The target is a PLAT domain-containing protein from Streptomyces.

Target sequence: MTKVKVRFTGAASHNEGITQGASSLETGIEYQVLEIYTQSEGPNFIRIESIPGQLPGLFDSRLFHVTQSEIPINWRTFIGTNGGISIRPALWHAPGFWESLMDGEEWAVGCYHDEKEKIEST

Starting minibinder: GIVTRTAEGKYKDLDTPEDQRRVARELLKKIRKDFSGIEYVSLSYNPKTGIVILEAEKYEEDEQ

Here is the predicted structure of the unmutated complex.
């Protein structure tokens, strides 16, 4: 029903800090946003599975045009003690979720895939 | 204030999710040697260069 989607507009007009990892993106391709993350000081980031089936990365939001902007009802906002603001599916706010996903813990891997499938099927 | 740490490495043929998780775990281990209480972590991968960067963040009170 509701999704947040962005289109990669290309890296050519941006500096190296903005374009880290952008070579995994294809210009003109629309991507499903999995998280919106704003550091307490710095740019806004979006989390995208730029290479299907691989770990999602954070990309500077300036690399994209927003094509769908409706936040799904099961997403929650969390303000961390580090001052960062994250908007993502509620279940992904479990303590240490991203770290556990990267460690390959079964609970996090399963939770990630289950919630991602829900996002993609709507 | 906000404290960050990064670890990076150069890797070939990260073809599967398991490969990326193995690399992420390796980089996390490097960070964890002297950086505890991680509150947020992100990973970026540049397939053209093979460079993977993991960044960890936490908040520490400024009492010096």

All structures here are computed, and every effect on binding is an estimate that no experiment has checked.

## Candidate 1: S44T

Binder Ser44, on the second strand, hydrogen-bonds to target Gln20. With threonine there, predicted affinity is essentially unchanged. Thr44 gives up the bond and rests against target Gly21 and Phe59, apparently an even trade. The starting design stays.

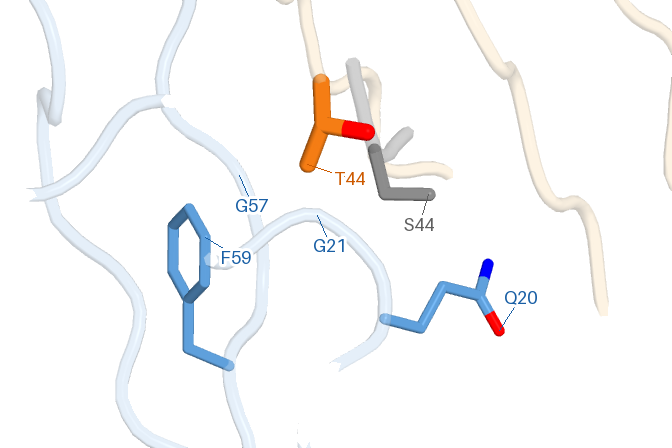
S44T near target Gln20, Gly21 and Phe59, with the old side chain in gray, the new one in orange and target residues in blue. Throughout, dashed lines are the polar contacts of just the one model drawn; the description keeps to bonds found in a majority of the models.

## Candidate 2: D15E+E39R+P47G

Binder Asp15, in a loop, grazes target Gln54, and Glu39, on the second strand, grazes target Thr81. The binder's loop residue Pro47 sits against target Ser24. This candidate is predicted to bind worse and is dropped. It has no reliable placement on the target. Reversing a charge or loosening a loop with glycine could be responsible, but the mutations cannot be separated.

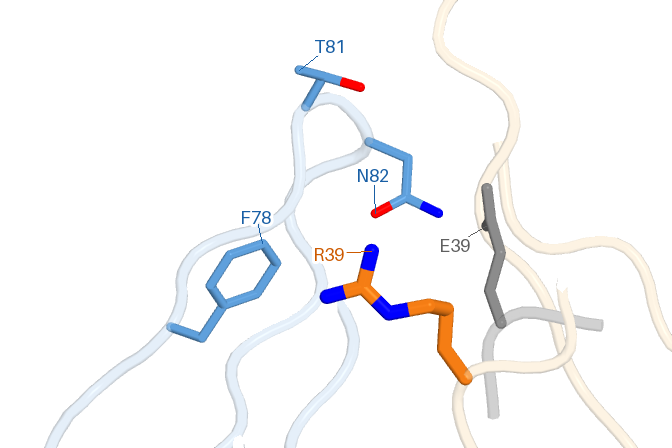
E39R beside target Phe78, Thr81 and Asn82.

## Candidate 3: Q20R+R32M+V41I

On the binder's helix, Gln20 hydrogen-bonds to target Gln54 and the Leu55 backbone, while Arg32 forms salt bridges with target Glu99 and Asp103. Binder Val41, on the second strand, nestles against target Trp98, Glu99 and Met102, and its backbone bonds to target Arg47. Predicted affinity falls sharply, and the set is discarded. No convincing complex emerges. Lost salt bridges and crowding at position 41 are plausible causes, though neither is isolated.

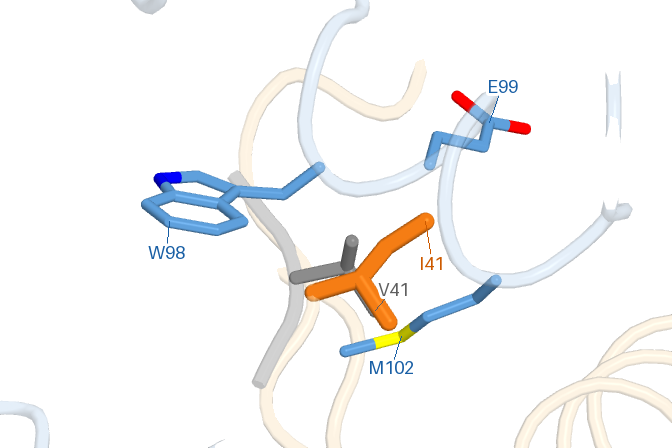
V41I laid onto the earlier design's pose, with target Trp98, Glu99 and Met102.

## Candidate 4: Y40H

Binder Tyr40, on the second strand, hydrogen-bonds to target Glu35 and Arg47 and lies against Tyr37, Leu58 and Trp98. Histidine is predicted to bind about equally well, so tyrosine stays. His40 retains the bond to Glu35 and the contact with Tyr37, which suggests that a smaller polar ring is enough here.

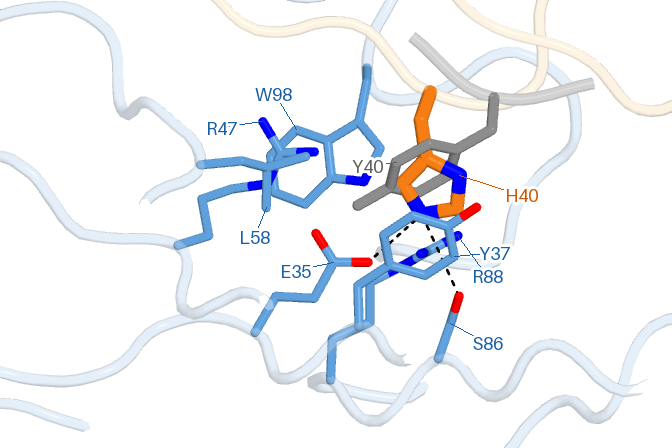
Y40H among target residues including Glu35, Tyr37, Arg47 and Trp98.

## Candidate 5: N46D

Binder Asn46, at the end of the second strand, touches and hydrogen-bonds to target Ser23. The mutation is predicted to boost binding greatly, giving a new best design so far. Asp46 keeps that bond, and binder Leu43 gains a backbone-to-backbone hydrogen bond with target Leu58. A carboxylate may be a stronger acceptor for the serine hydroxyl and help seat the strand, although the contacts only partly explain so large an effect.

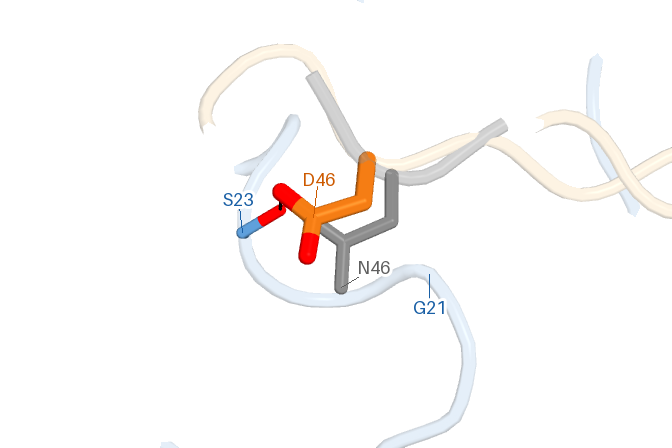
N46D next to target Gly21 and Ser23.

## Candidate 6: Y59W

In the design carrying N46D, binder Tyr59 on the third strand leans on target Thr81 and Asn82. Predicted affinity holds level with tryptophan, which is not adopted. Trp59 touches only Asn82, and the backbone bond from binder Leu43 disappears. The larger ring seems to find nothing more to grip.

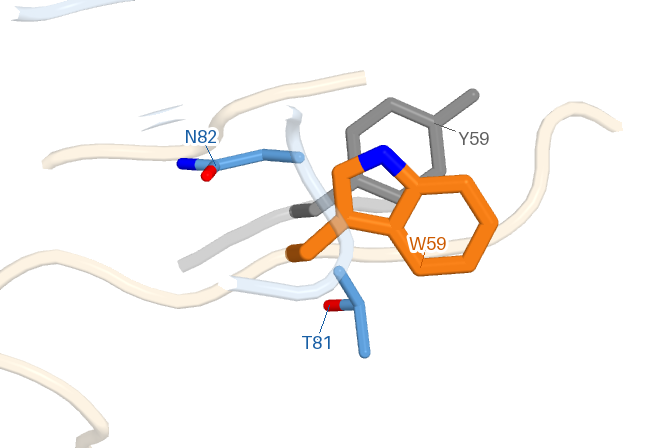
Y59W beside target Thr81 and Asn82.

## Candidate 7: S44F

Binder Ser44 lies against target Gln20 in the best design so far. Phenylalanine is predicted to diminish binding severely, and serine stays. The binder's position on the target becomes uncertain, perhaps because the ring is hard to accommodate among this design's surrounding side chains.

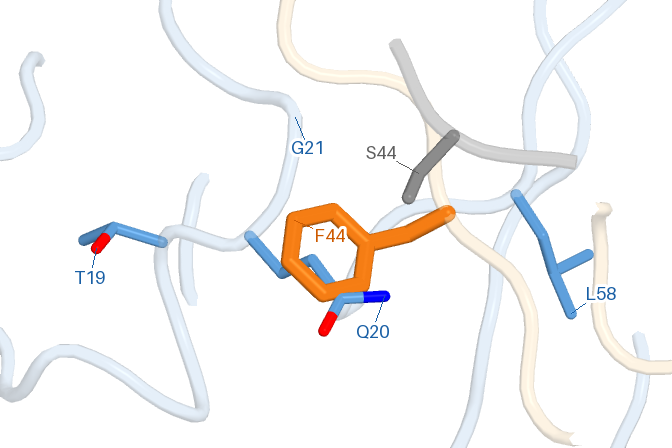
S44F laid onto the earlier design's pose, with target Thr19, Gln20, Gly21 and Leu58.

## Candidate 8: Y40R

Binder Tyr40 bonds to target Glu35 and Arg47 and contacts Tyr37 and Trp98. With arginine, predicted affinity falls, so the mutation is rejected. Arg40 makes a salt bridge with target Glu35 and a hydrogen bond to Ser86, but it also approaches the target's positive Arg47 and Arg88. Repulsion probably outweighs the new bridge, a cost that tyrosine and a largely neutral histidine avoid.

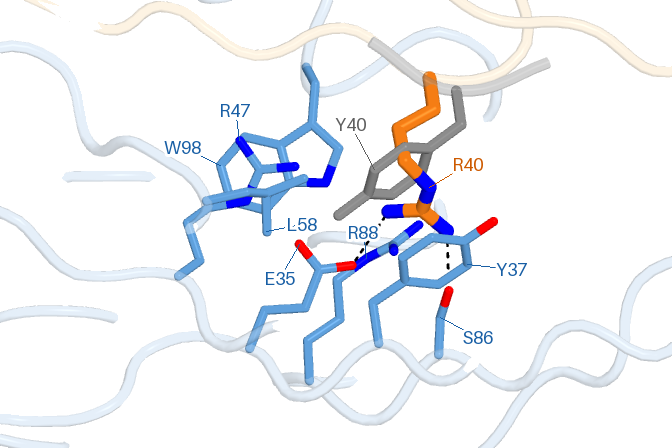
Y40R among target residues including Glu35, Arg47, Ser86 and Arg88.

## Candidate 9: Y45L

Binder Tyr45, on the second strand, only brushes target Gly21, Ser23, Ser24 and Leu55. The leucine version is predicted to bind worse and is set aside. Leu45 makes similarly faint contact, while binder Pro17 loses target Gly53 and binder Glu39 loses its bonds to target Thr81 and Asn82. The local contacts explain little, though tyrosine may help support the binder's shape.

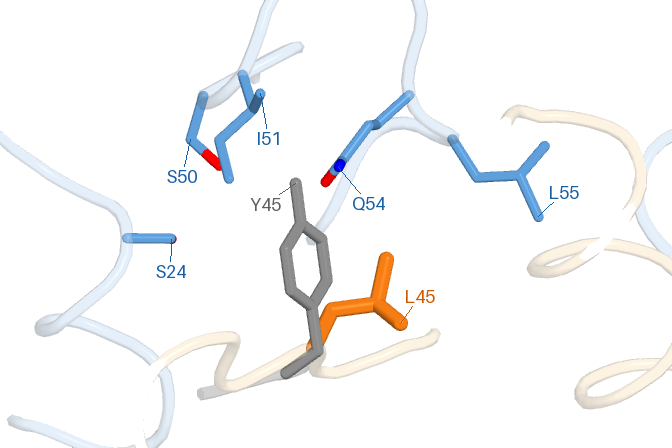
Y45L near target Ser24, Ile51, Gln54 and Leu55.

## Candidate 10: A24M

Binder Ala24, on the helix, is in light contact with target Leu55 and Met102. Predicted affinity falls steeply with methionine, and alanine is retained. No dependable binding arrangement is found. The helix likely sits too close to the target here to admit a long side chain.

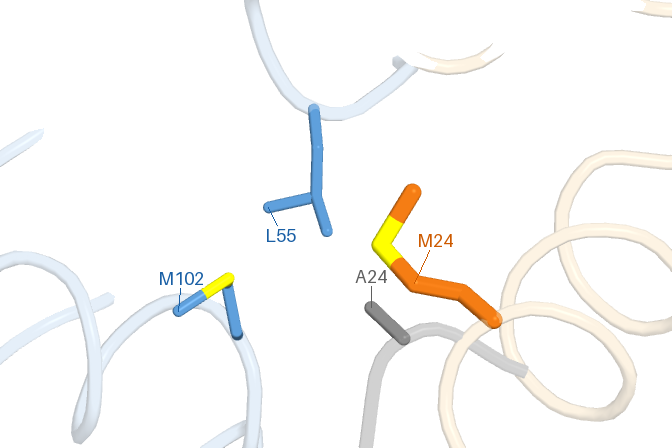
A24M facing target Leu55 and Met102.

## Candidate 11: R21Q

Binder Arg21, on the helix, lies along target Leu55 and hydrogen-bonds to the backbone of target Leu101. Glutamine is predicted to bind better and joins N46D in the best design so far. Gln21 bonds to the backbones of both Leu101 and Met102 and touches target Gly104, while binder Leu54 gains contact with Met102. The shorter amide appears well suited to the exposed backbone at the end of this target helix.

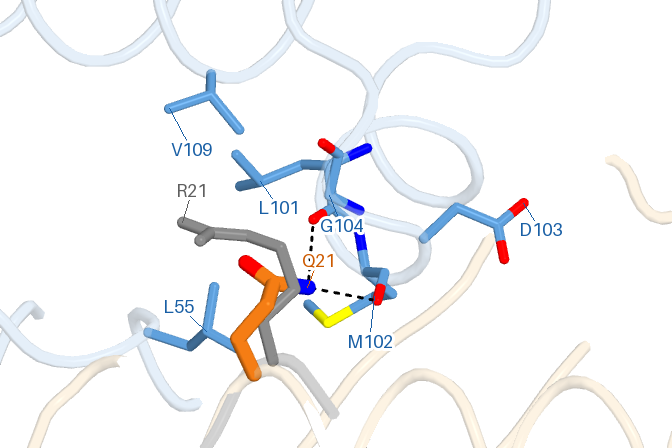
R21Q near target Leu55, Leu101, Met102 and Gly104.

## Candidate 12: D46Q

Binder Asp46 hydrogen-bonds to target Ser23. Replacing it with glutamine is predicted to diminish binding, so aspartate stays. Gln46 merely skims target Gly21 and Ser23. Since asparagine and aspartate both make the bond, glutamine's extra length probably puts its amide out of position.

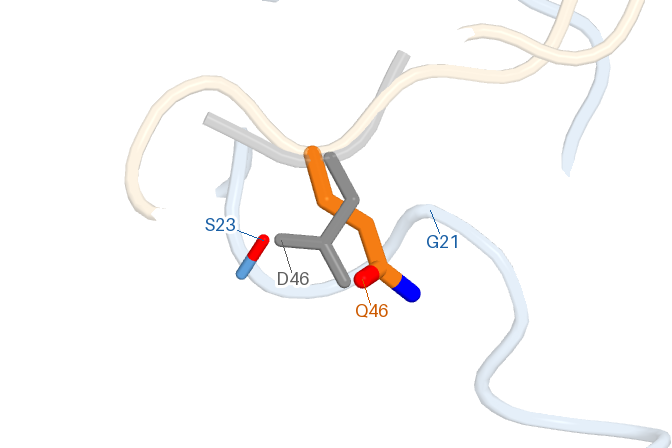
D46Q next to target Gly21 and Ser23.

## Candidate 13: S36T

Binder Ser36 sits in a loop with no lasting contact with the target. Predicted affinity stays about where it was, and the mutation is not kept. Thr36 is equally detached, consistent with a conservative change outside the interface.

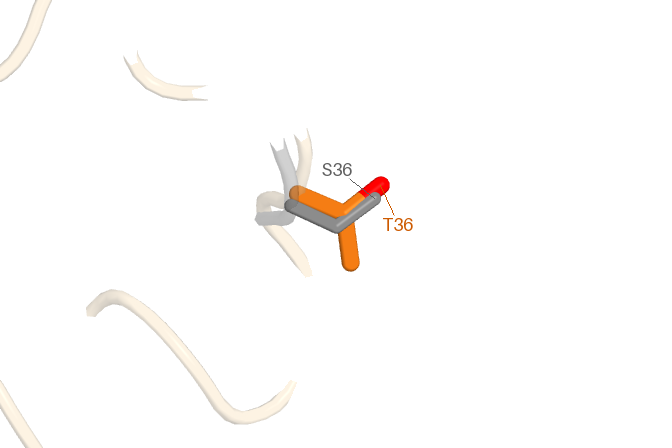
S36T, with no target residue close enough to be drawn.

## Candidate 14: P17R+L43R+I53L

Binder Pro17, on the helix, touches target Gly53. Binder Leu43, on the second strand, contacts target Met102 and pairs its backbone with Leu58, while binder Ile53, on the third strand, grazes target Gln20. Together the mutations leave predicted affinity much the same, and none is carried forward.

Arg17 lies against target Leu55, and Leu53 still only grazes Gln20. Arg43 preserves leucine's contacts and adds bonds to the target backbone at Leu55 and Pro56. Losses elsewhere, including the bond from binder Gln21 to target Met102, may cancel these gains.

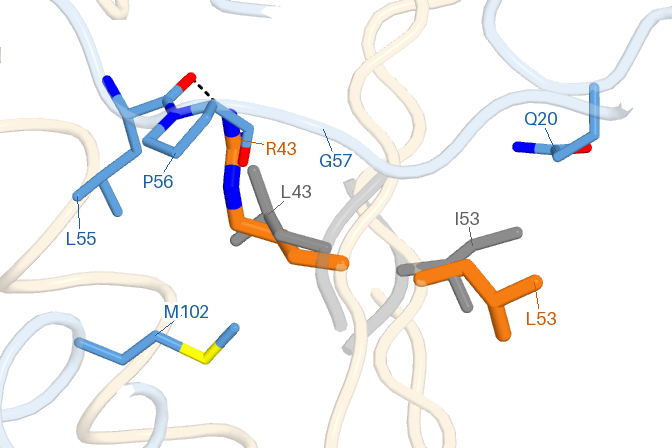
L43R and I53L with target Gln20, Leu55, Pro56 and Met102.

## Candidate 15: D46L

This mutation again replaces binder Asp46, the hydrogen-bond partner of target Ser23. The candidate is predicted to bind far worse and is rejected. Leu46 rests on target Gly21 but cannot bond to the serine, and added packing elsewhere does not compensate. The series at this position points to a short polar side chain, preferably a carboxylate.

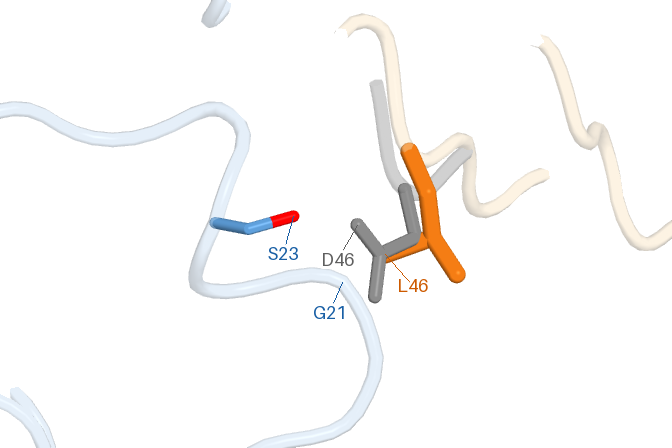
D46L next to target Gly21 and Ser23.

## Candidate 16: Y59W

Tryptophan is now tried in the design that includes R21Q, where binder Tyr59 touches target Asn82. Once more there is no appreciable change in predicted affinity, and tyrosine remains. Trp59 reaches target Thr81 as well as Asn82, but this polar loop region seems indifferent to which ring it meets.

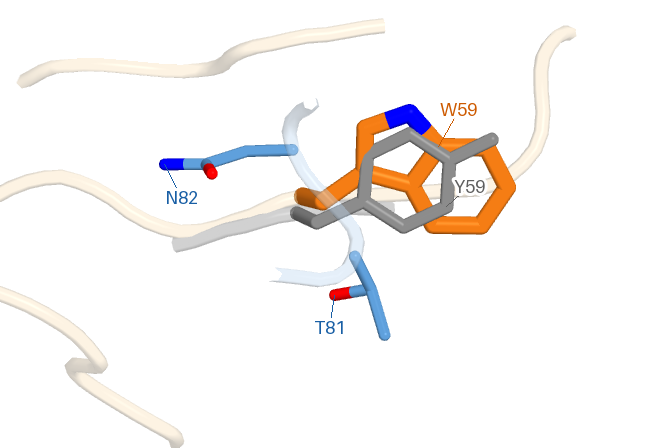
Y59W shown with target Thr81 and Asn82.

## Candidate 17: Q20F+S44F+E61P

Binder Gln20 packs against target Gln54 and Leu55 and hydrogen-bonds to both. Binder Ser44 bonds to the target's own Gln20, and binder Glu61, in the tail, makes no stable contact. Predicted affinity rises, and all three mutations are kept.

Phe20 lies against target Gln54, Phe44 settles on target Gly21, Leu58 and Phe59, and Pro61 stays clear of the target. Binder Arg25 gains a backbone bond to target Met102, while binder Tyr40 loses its bond to target Glu35. Nonpolar packing may more than repay the lost hydrogen bonds, but no single mutation can be credited. S44F alone was strongly unfavorable in candidate 7, so its fit likely depends on the accompanying mutations or on R21Q.

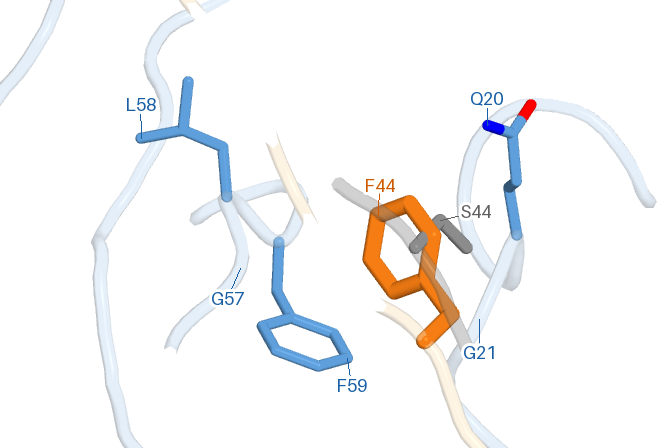
S44F with target Gln20, Gly21, Leu58 and Phe59.

## The best design

Candidate 17 is the best overall, carrying Q20F+R21Q+S44F+N46D+E61P. It has a confidently modeled interface and is predicted to bind far better than the starting design.

Final sequence: GIVTRTAEGKYKDLDTPEDFQRVARELLKKIRKDFSGIEYVSLFYDPKTGIVILEAEKYEPDEQ

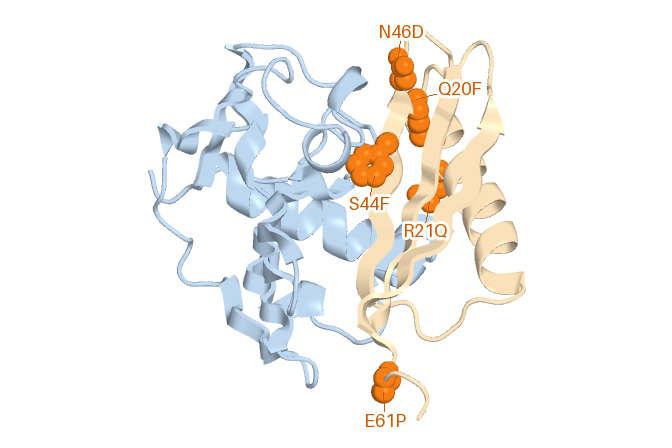
The final complex, with the target in pale blue, the binder in pale orange and side chains that differ from the start as orange spheres.

## What the predictions favor

The modeled interface rests on the binder's helix and second strand. The clearest preferences are aspartate at binder position 46, facing target Ser23, and glutamine at 21, bonding to the target backbone at Leu101 and Met102. Binder Ala24, Leu28, Val41 and Leu43 provide nonpolar packing around target Met102, and Arg32 pairs with target Glu99 and Asp103. Of these, only Ala24 was varied alone, and it appears to need to stay small.

Binder position 40 accepts a polar ring, either tyrosine or histidine, beside target Tyr37, and position 45 favors tyrosine over leucine. Phenylalanine at 44 can cover target Leu58 and Phe59, but it is favored only in the design that also has Phe20, Gln21 and Pro61. The substitutions tried at 36 and 59 make little difference.

The predictions argue against a long side chain at binder position 24, a longer or nonpolar one at 46, and a positive charge at 40 near target Arg47 and Arg88. They also caution against introducing a bulky ring at 44 without regard to its neighbors.